# Side-chain replacements in a nanobody against a Bacteroidota sorting domain protein

The target was a secretion system C-terminal sorting domain-containing protein from Bacteroidota: MLASLSSVYAQNQTNNSQGEKGTLPVMFDSVRANVKNDLVQIGWCNLTEREVKYYMIERSANGTDFTPIYQQPPSRNLDDKASYTYIDSRPATGPNFYRIKVAITNGRMITSRILRAEMDFSNTGFTLYPNPVTGDECIISLASEWKGKYTLEVVNSSGLRIQQVMLSNQGNGISQAISLPAGTRPGIYVVRIKGGEYTASQLLVKK

The starting binder was this nanobody: EVQLVESGGGLVQAGGSLRLSCVASGITISIDAIAWYRQPPGNERDWVATIQRIFINYADSVKGRFTVSRDNAKNTLYLQMNSLEPEDTATYYCWDGRKGIWGQGTLVTVSS

Modelled complex:
Amino acid sequence: MLASLSSVYAQNQTNNSQGEKGTLPVMFDSVRANVKNDLVQIGWCNLTEREVKYYMIERSANGTDFTPIYQQPPSRNLDDKASYTYIDSRPATGPNFYRIKVAITNGRMITSRILRAEMDFSNTGFTLYPNPVTGDECIISLASEWKGKYTLEVVNSSGLRIQQVMLSNQGNGISQAISLPAGTRPGIYVVRIKGGEYTASQLLVKK
Amino acid sequence: EVQLVESGGGLVQAGGSLRLSCVASGITISIDAIAWYRQPPGNERDWVATIQRIFINYADSVKGRFTVSRDNAKNTLYLQMNSLEPEDTATYYCWDGRKGIWGQGTLVTVSS
Repeated sequence: MLASLSSVYAQNQTNNSQGEKGTLPVMFDSVRANVKNDLVQIGWCNLTEREVKYYMIERSANGTDFTPIYQQPPSRNLDDKASYTYIDSRPATGPNFYRIKVAITNGRMITSRILRAEMDFSNTGFTLYPNPVTGDECIISLASEWKGKYTLEVVNSSGLRIQQVMLSNQGNGISQAISLPAGTRPGIYVVRIKGGEYTASQLLVKK
Repeated sequence: EVQLVESGGGLVQAGGSLRLSCVASGITISIDAIAWYRQPPGNERDWVATIQRIFINYADSVKGRFTVSRDNAKNTLYLQMNSLEPEDTATYYCWDGRKGIWGQGTLVTVSS
């Protein structure tokens, strides 16, 4: 359940005009969190932006214990619309909760509603197929944007690495077969890739 | 200690180009979200562009004219500014949002 206090607070400010009795200089138009591959894109739009000192993006794994992950200065503070985007490049698997805190120069804080993004390894910057895999082999595909050298690891449900493969993407993308070790049991595995500018994971289901 | 140091500012004619650099120390620029801001004379700082990993976002006023890039080996962020207009006159700053750190700024003046 999203926290409604921040949402109501932000929404109830939409009709204020300039020069009123100390009205808040920020009125949220929208706040959103969208999963893109293995990342969460967080965005917010204000109808007004005045006297903002900074925005703080916070993340929580449980919806109650928030940690700051990014501080965003205001764009212009000209009492007009402002839009922002931030990418959380290391969300946790499963639910991730976000909120935007706005620090005003007079010391007040405005907090947005809580946003929820559910992370699942299947939406990463690389693909595995077939998945589920019934034999010992699957194809790893990397997007062309993932240029460089990468280490791919396959980890079982106990956290043990059972396979490691080196990949080299010249910028044209990769499509490469990976053989699982003989005797690999049915189950869920984590395929992790690290290197270059990227780190990502995806679940592989072995039948 | 985290530091951001901008350079490359100067005087340029309208329609010209400049390339700004932001050298970082104490952070890894390829991981952090690093932004360019600018402060026109007598005004507050305006957001220009942000790079995070492969994702780059630009303010509408600079789209198509400004390009952000980086050199991870040098831990340096660049701002290529083309088709400069007098309205682009400002002190340009780097910003690292994970550490909450500004650079010292570099002045760009675009003459008519």

The modelled site centred on two target strands, I69 to Q72 and Y86 to I87, and the loops that followed them. The nanobody's CDR3 lay along the first strand and its CDR2 along the second, while A33 of CDR1 rested on target Y70 and Y86. Framework residues Y37, E44, W47 and W102 met the target loop from P73 to N77.

Numbering runs sequentially along each chain and follows no antibody scheme. All the structures and outcomes were model predictions, so experiments might tell a different story.

## I to P at position 54

The first mutant, I to P at position 54 in CDR2, performed about as well in silico as the starting design. That design remained the reference, meaning the best so far and the parent of the next mutant. I54 had leaned on target E145, whereas proline found no lasting partner. The pose shifted, and the binder lost hydrogen bonds from Y37 and E44 but gained a salt bridge from D46 to target R76. These changes may have offset one another.

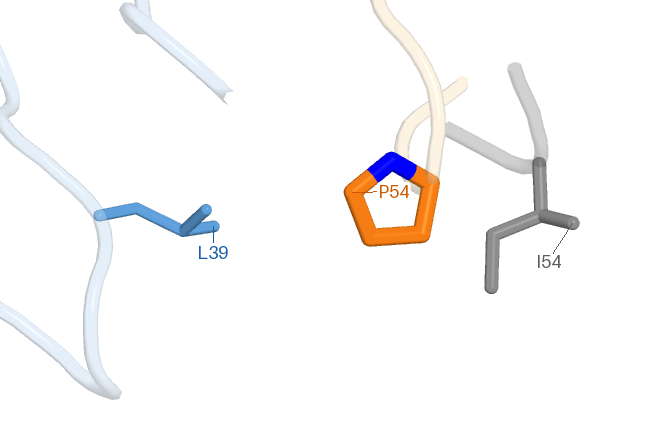
I to P at position 54 near target L39, with the old binder laid onto the new pose, the old side chain gray, the new one orange and target residues blue. Each close-up shows one of several predicted models, with close polar atoms joined by dashes; only those that persist from model to model count as bonds in the text.

## R to F at position 53

Next door, R to F at position 53 made no appreciable difference in silico. The arginine had lain against target S89 and Y198. In a shifted pose, phenylalanine met target I188 and L203, plausible partners for a hydrophobic ring, but binder Q52 lost its packing against target I87. The arginine stayed.

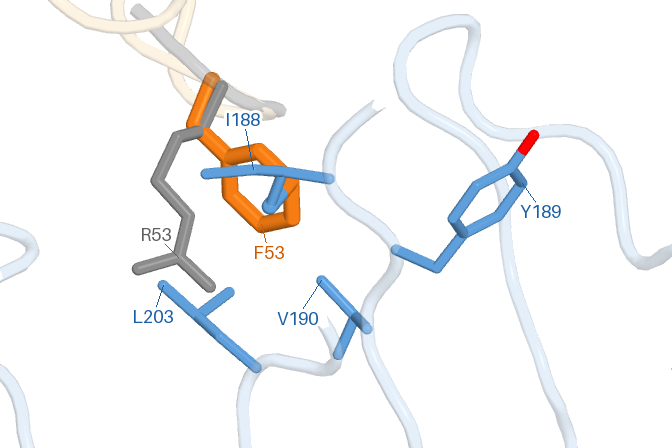
R to F at position 53 with target I188, Y189, V190 and L203, the old binder laid onto the new pose.

## F to Y at position 55

With F to Y at position 55, also in CDR2, the mutant ran level with the reference and was set aside. Either ring covered target L39 and I87, and the added hydroxyl made no new hydrogen bond. The pose moved, and binder R53 came away from target S89.

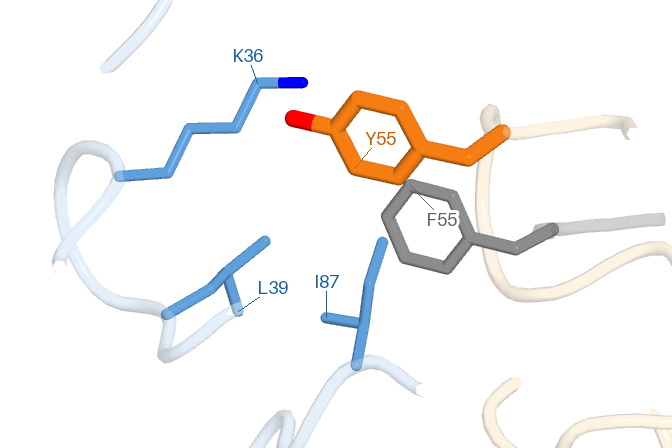
F to Y at position 55 beside target K36, L39 and I87.

## G to T at position 97

In CDR3, G to T at position 97 underperformed severely in silico. The glycine's backbone had formed a hydrogen bond with the backbone of target Q71, and the mutant could not be placed reliably on the target. Main chains that close leave little space, so the branched threonine probably did not fit.

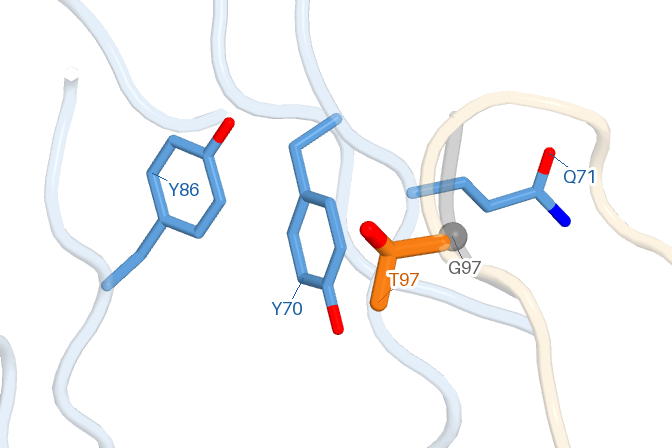
G to T at position 97, laid onto the reference pose, with target Y70, Q71 and Y86.

## I to E at position 54

Back in CDR2, I to E at position 54 outperformed the reference in silico and was carried forward. Isoleucine's contact with target E145 disappeared, glutamate gained no stable partner, and the pose shifted, parting binder R53 from target S89. The contacts did not explain the gain, since proline had shed the same E145 contact without benefit. A charged side chain may simply have suited an exposed position.

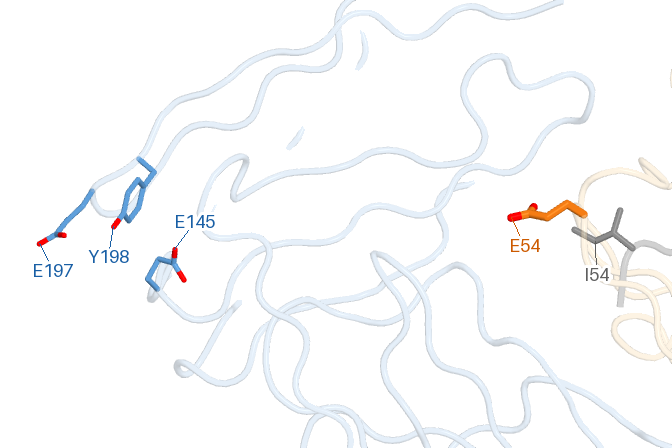
I to E at position 54 near target E145, E197 and Y198.

## G to Q at position 97

Against this new reference, G to Q at position 97 underperformed by a wide margin. Where glycine had bonded to the main chain of target Q71, no dependable pose remained. Glutamine lacks threonine's branch near the backbone, which suggested that the difficulty went beyond branching to a general lack of room.

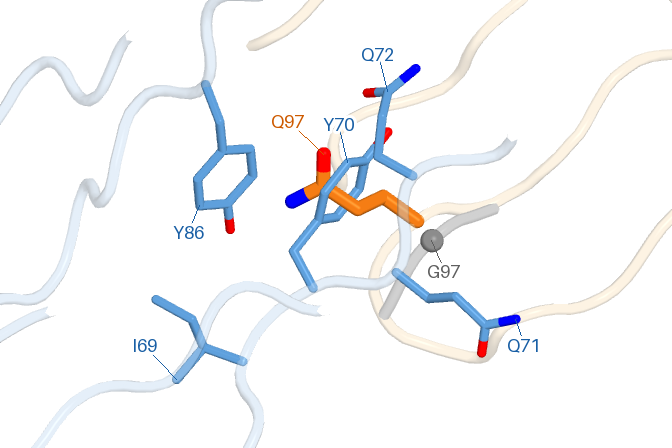
G to Q at position 97, laid onto the reference pose, with target I69 to Q72 and Y86.

## F to Y at position 55, alongside E54

Repeated with E54 in place, F to Y at position 55 roughly matched the reference in silico. Phenylalanine here touched only target I87, while tyrosine reached L39 as well. The extra contact brought no clear advantage, and the replacement was not kept.

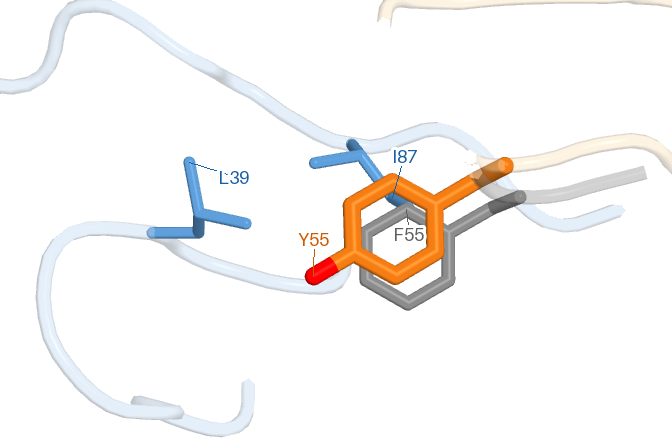
F to Y at position 55 with target L39 and I87.

## T to D at position 28

The mutant with T to D at position 28, in CDR1, outperformed the reference in silico. Neither side chain held a persistent contact with the target, so although the pose shifted, no direct interaction accounted for the result. The reference now carried D28 and E54.

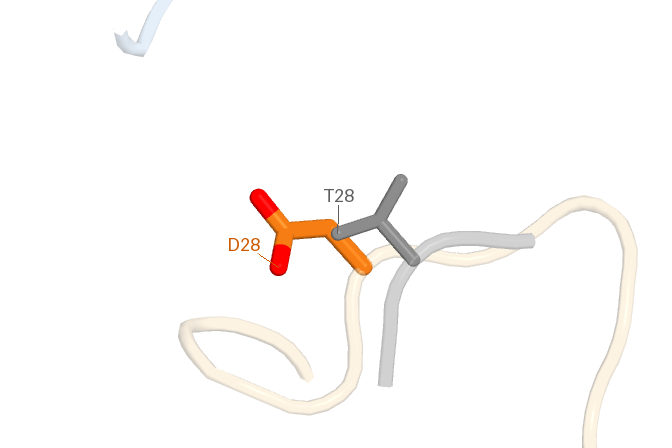
T to D at position 28, the old binder laid onto the new pose, with no target residue close enough to draw.

## N to Q at position 57

Lengthening a CDR2 amide, N to Q at position 57, left performance in silico essentially unchanged. Asparagine had no regular partner, and glutamine only grazed target T85. Binder R98 also ceased to sit near the similarly charged target R90, without evident benefit. N57 was retained.

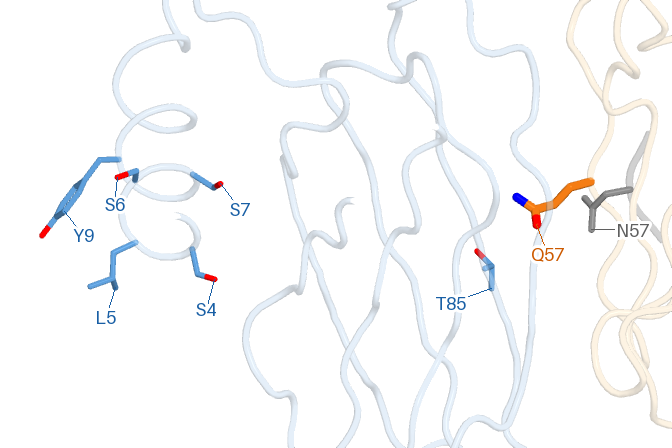
N to Q at position 57 with target S4 to S7, Y9 and T85.

## G to D at position 100

G to D at position 100, in CDR3, underperformed heavily in silico. The glycine had merely brushed target Q71, yet the mutant had no trustworthy pose. So light a contact hardly explained the loss. Glycine permits backbone angles that other residues resist, and the loop may have needed that freedom.

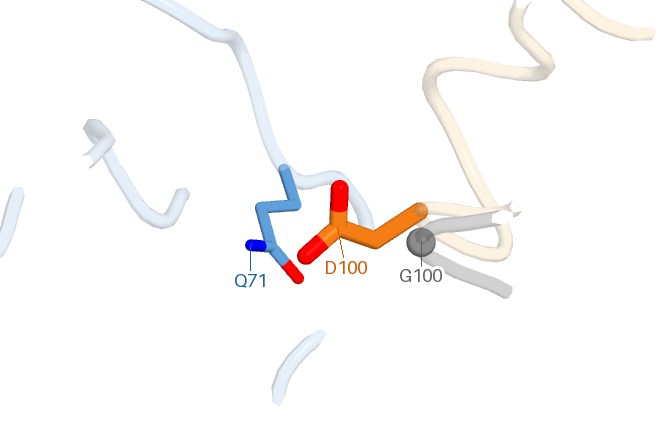
G to D at position 100, laid onto the reference pose, beside target Q71.

## Q to Y at position 52

An aromatic replacement in CDR2, Q to Y at position 52, greatly underperformed the reference. Glutamine had nestled against target Y86 and I87 and hydrogen-bonded to the I87 backbone. With tyrosine, the binder's placement became uncertain. The rigid ring was probably unable to reproduce that bond in the available space.

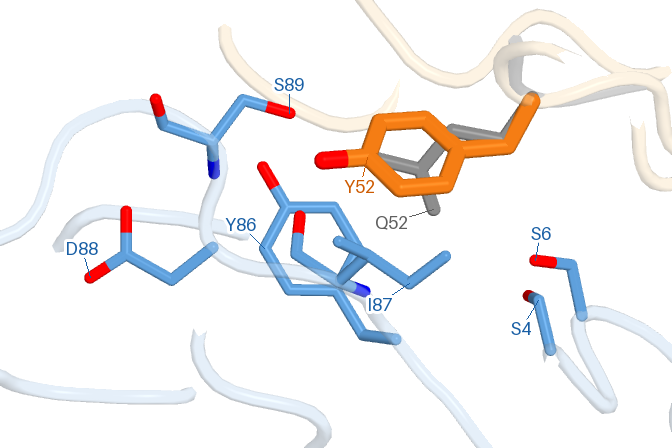
Q to Y at position 52, laid onto the reference pose, with target S4, S6 and Y86 to S89.

## Q to A at position 52

Going smaller, Q to A at position 52 also underperformed sharply in silico, and no convincing complex emerged. Excess bulk could not be blamed here. A methyl group cannot hydrogen-bond to target I87, and it presumably gave up much of the packing against that strand too.

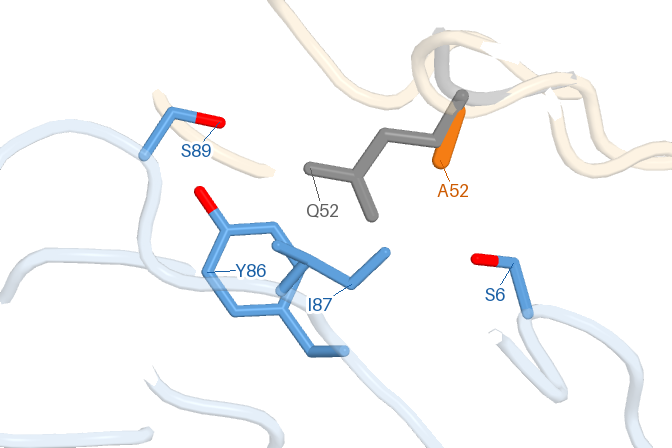
Q to A at position 52, laid onto the reference pose, with target S6, Y86, I87 and S89.

## D to Q at position 32

In CDR1, D to Q at position 32 underperformed in silico, though less drastically. The reference's aspartate had formed a salt bridge with target R90, while neutral glutamine held on to nothing. Binder R98 was no longer close to R90 either, but any relief from repulsion apparently failed to repay the lost bridge.

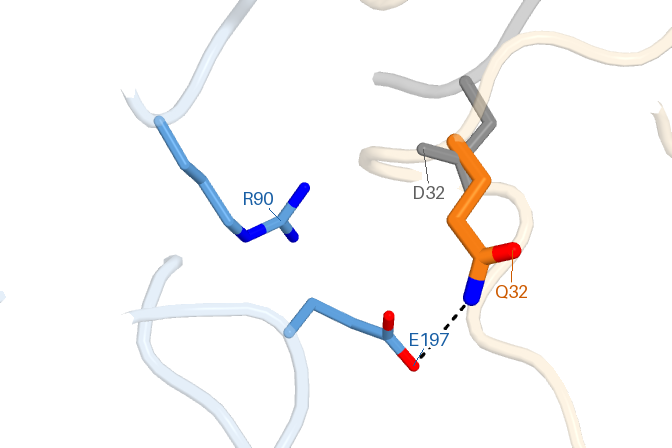
D to Q at position 32 with target R90 and E197.

## Q to N at position 52

The mutant bearing Q to N at position 52 underperformed by a large margin in silico and lacked a reliable pose. Asparagine kept the amide but was one methylene shorter. The likely lesson was that reach mattered, with glutamine just long enough to lie on target Y86 and bond to the I87 backbone.

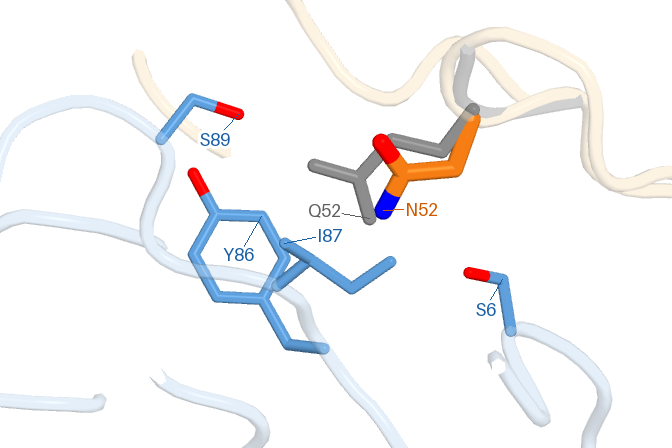
Q to N at position 52, laid onto the reference pose, with target S6, Y86, I87 and S89.

## F to Y at position 55, alongside D28 and E54

With both D28 and E54 present, F to Y at position 55 outperformed the reference in silico and became part of it. Each ring rested on target I87 alone, so the contacts offered no explanation. Because the same replacement had twice been neutral, its benefit may have depended on the surrounding sequence or the pose.

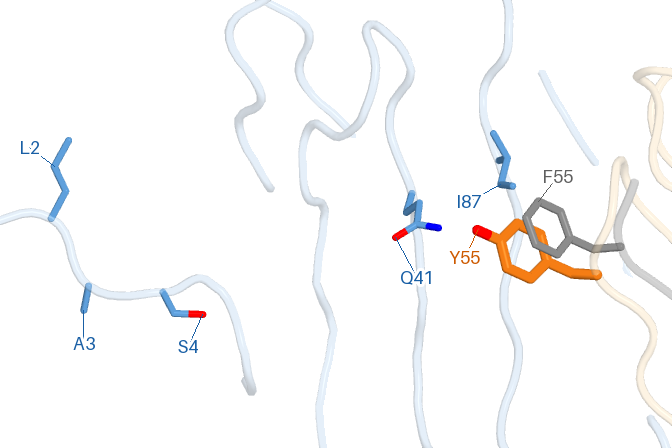
F to Y at position 55 with target L2 to S4, Q41 and I87.

## G to W at position 97

G to W at position 97 underperformed drastically in silico. Glycine had still been paired with the backbone of target Q71, and the tryptophan mutant settled into no credible pose. Its large ring most likely kept CDR3 from approaching the strand.

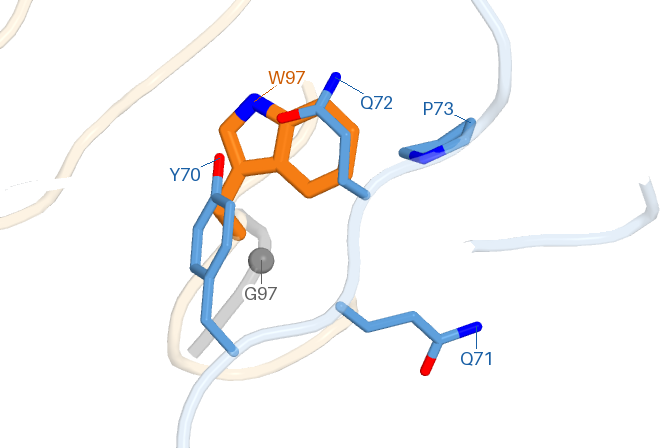
G to W at position 97, laid onto the reference pose, with target Y70 to P73.

## The design with D28, E54 and Y55

The best design overall combined T to D at position 28, I to E at position 54 and F to Y at position 55: EVQLVESGGGLVQAGGSLRLSCVASGIDISIDAIAWYRQPPGNERDWVATIQREYINYADSVKGRFTVSRDNAKNTLYLQMNSLEPEDTATYYCWDGRKGIWGQGTLVTVSS

It far outperformed the starting nanobody in silico, although its interface was predicted with only moderate confidence.

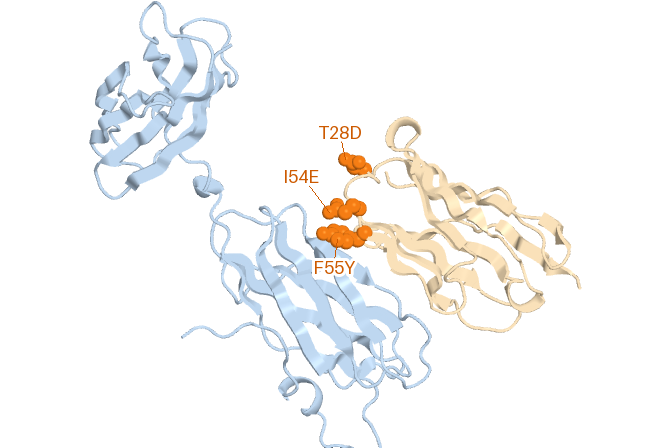
The whole final complex, with the target pale blue, the binder pale orange and the side chains that differ from the start as orange spheres.

## What the predictions favored

Above all, the predictions favored a binder that reached the backbone of both target strands. At binder position 52 that meant glutamine, bonded to target I87, since larger, smaller and shorter-amide alternatives all fared far worse. At position 97 it meant glycine, paired with target Q71. Binder G100 was also better left alone, on the evidence of one replacement.

Around these, binder Y37, W95 and W102 set aromatic rings against target P73, binder W47 paired with target S75, and the small A33 fitted against target Y70 and Y86. None of these binder positions was varied. Binder R53 ended up against target L39 and I87 and bonded to S89, though phenylalanine had earlier been tolerated there.

Aspartate was preferred to glutamine at binder position 32, probably for its salt bridge to target R90, although that bridge was not among the final contacts. Acidic residues were favored at positions 28 and 54 without steady partners, and position 55 suited an aromatic ring on target I87, with tyrosine ahead only once both acids were present. For predicted binding, the changes to avoid were neutralizing D32, resizing Q52 and adding side chains at G97 or G100.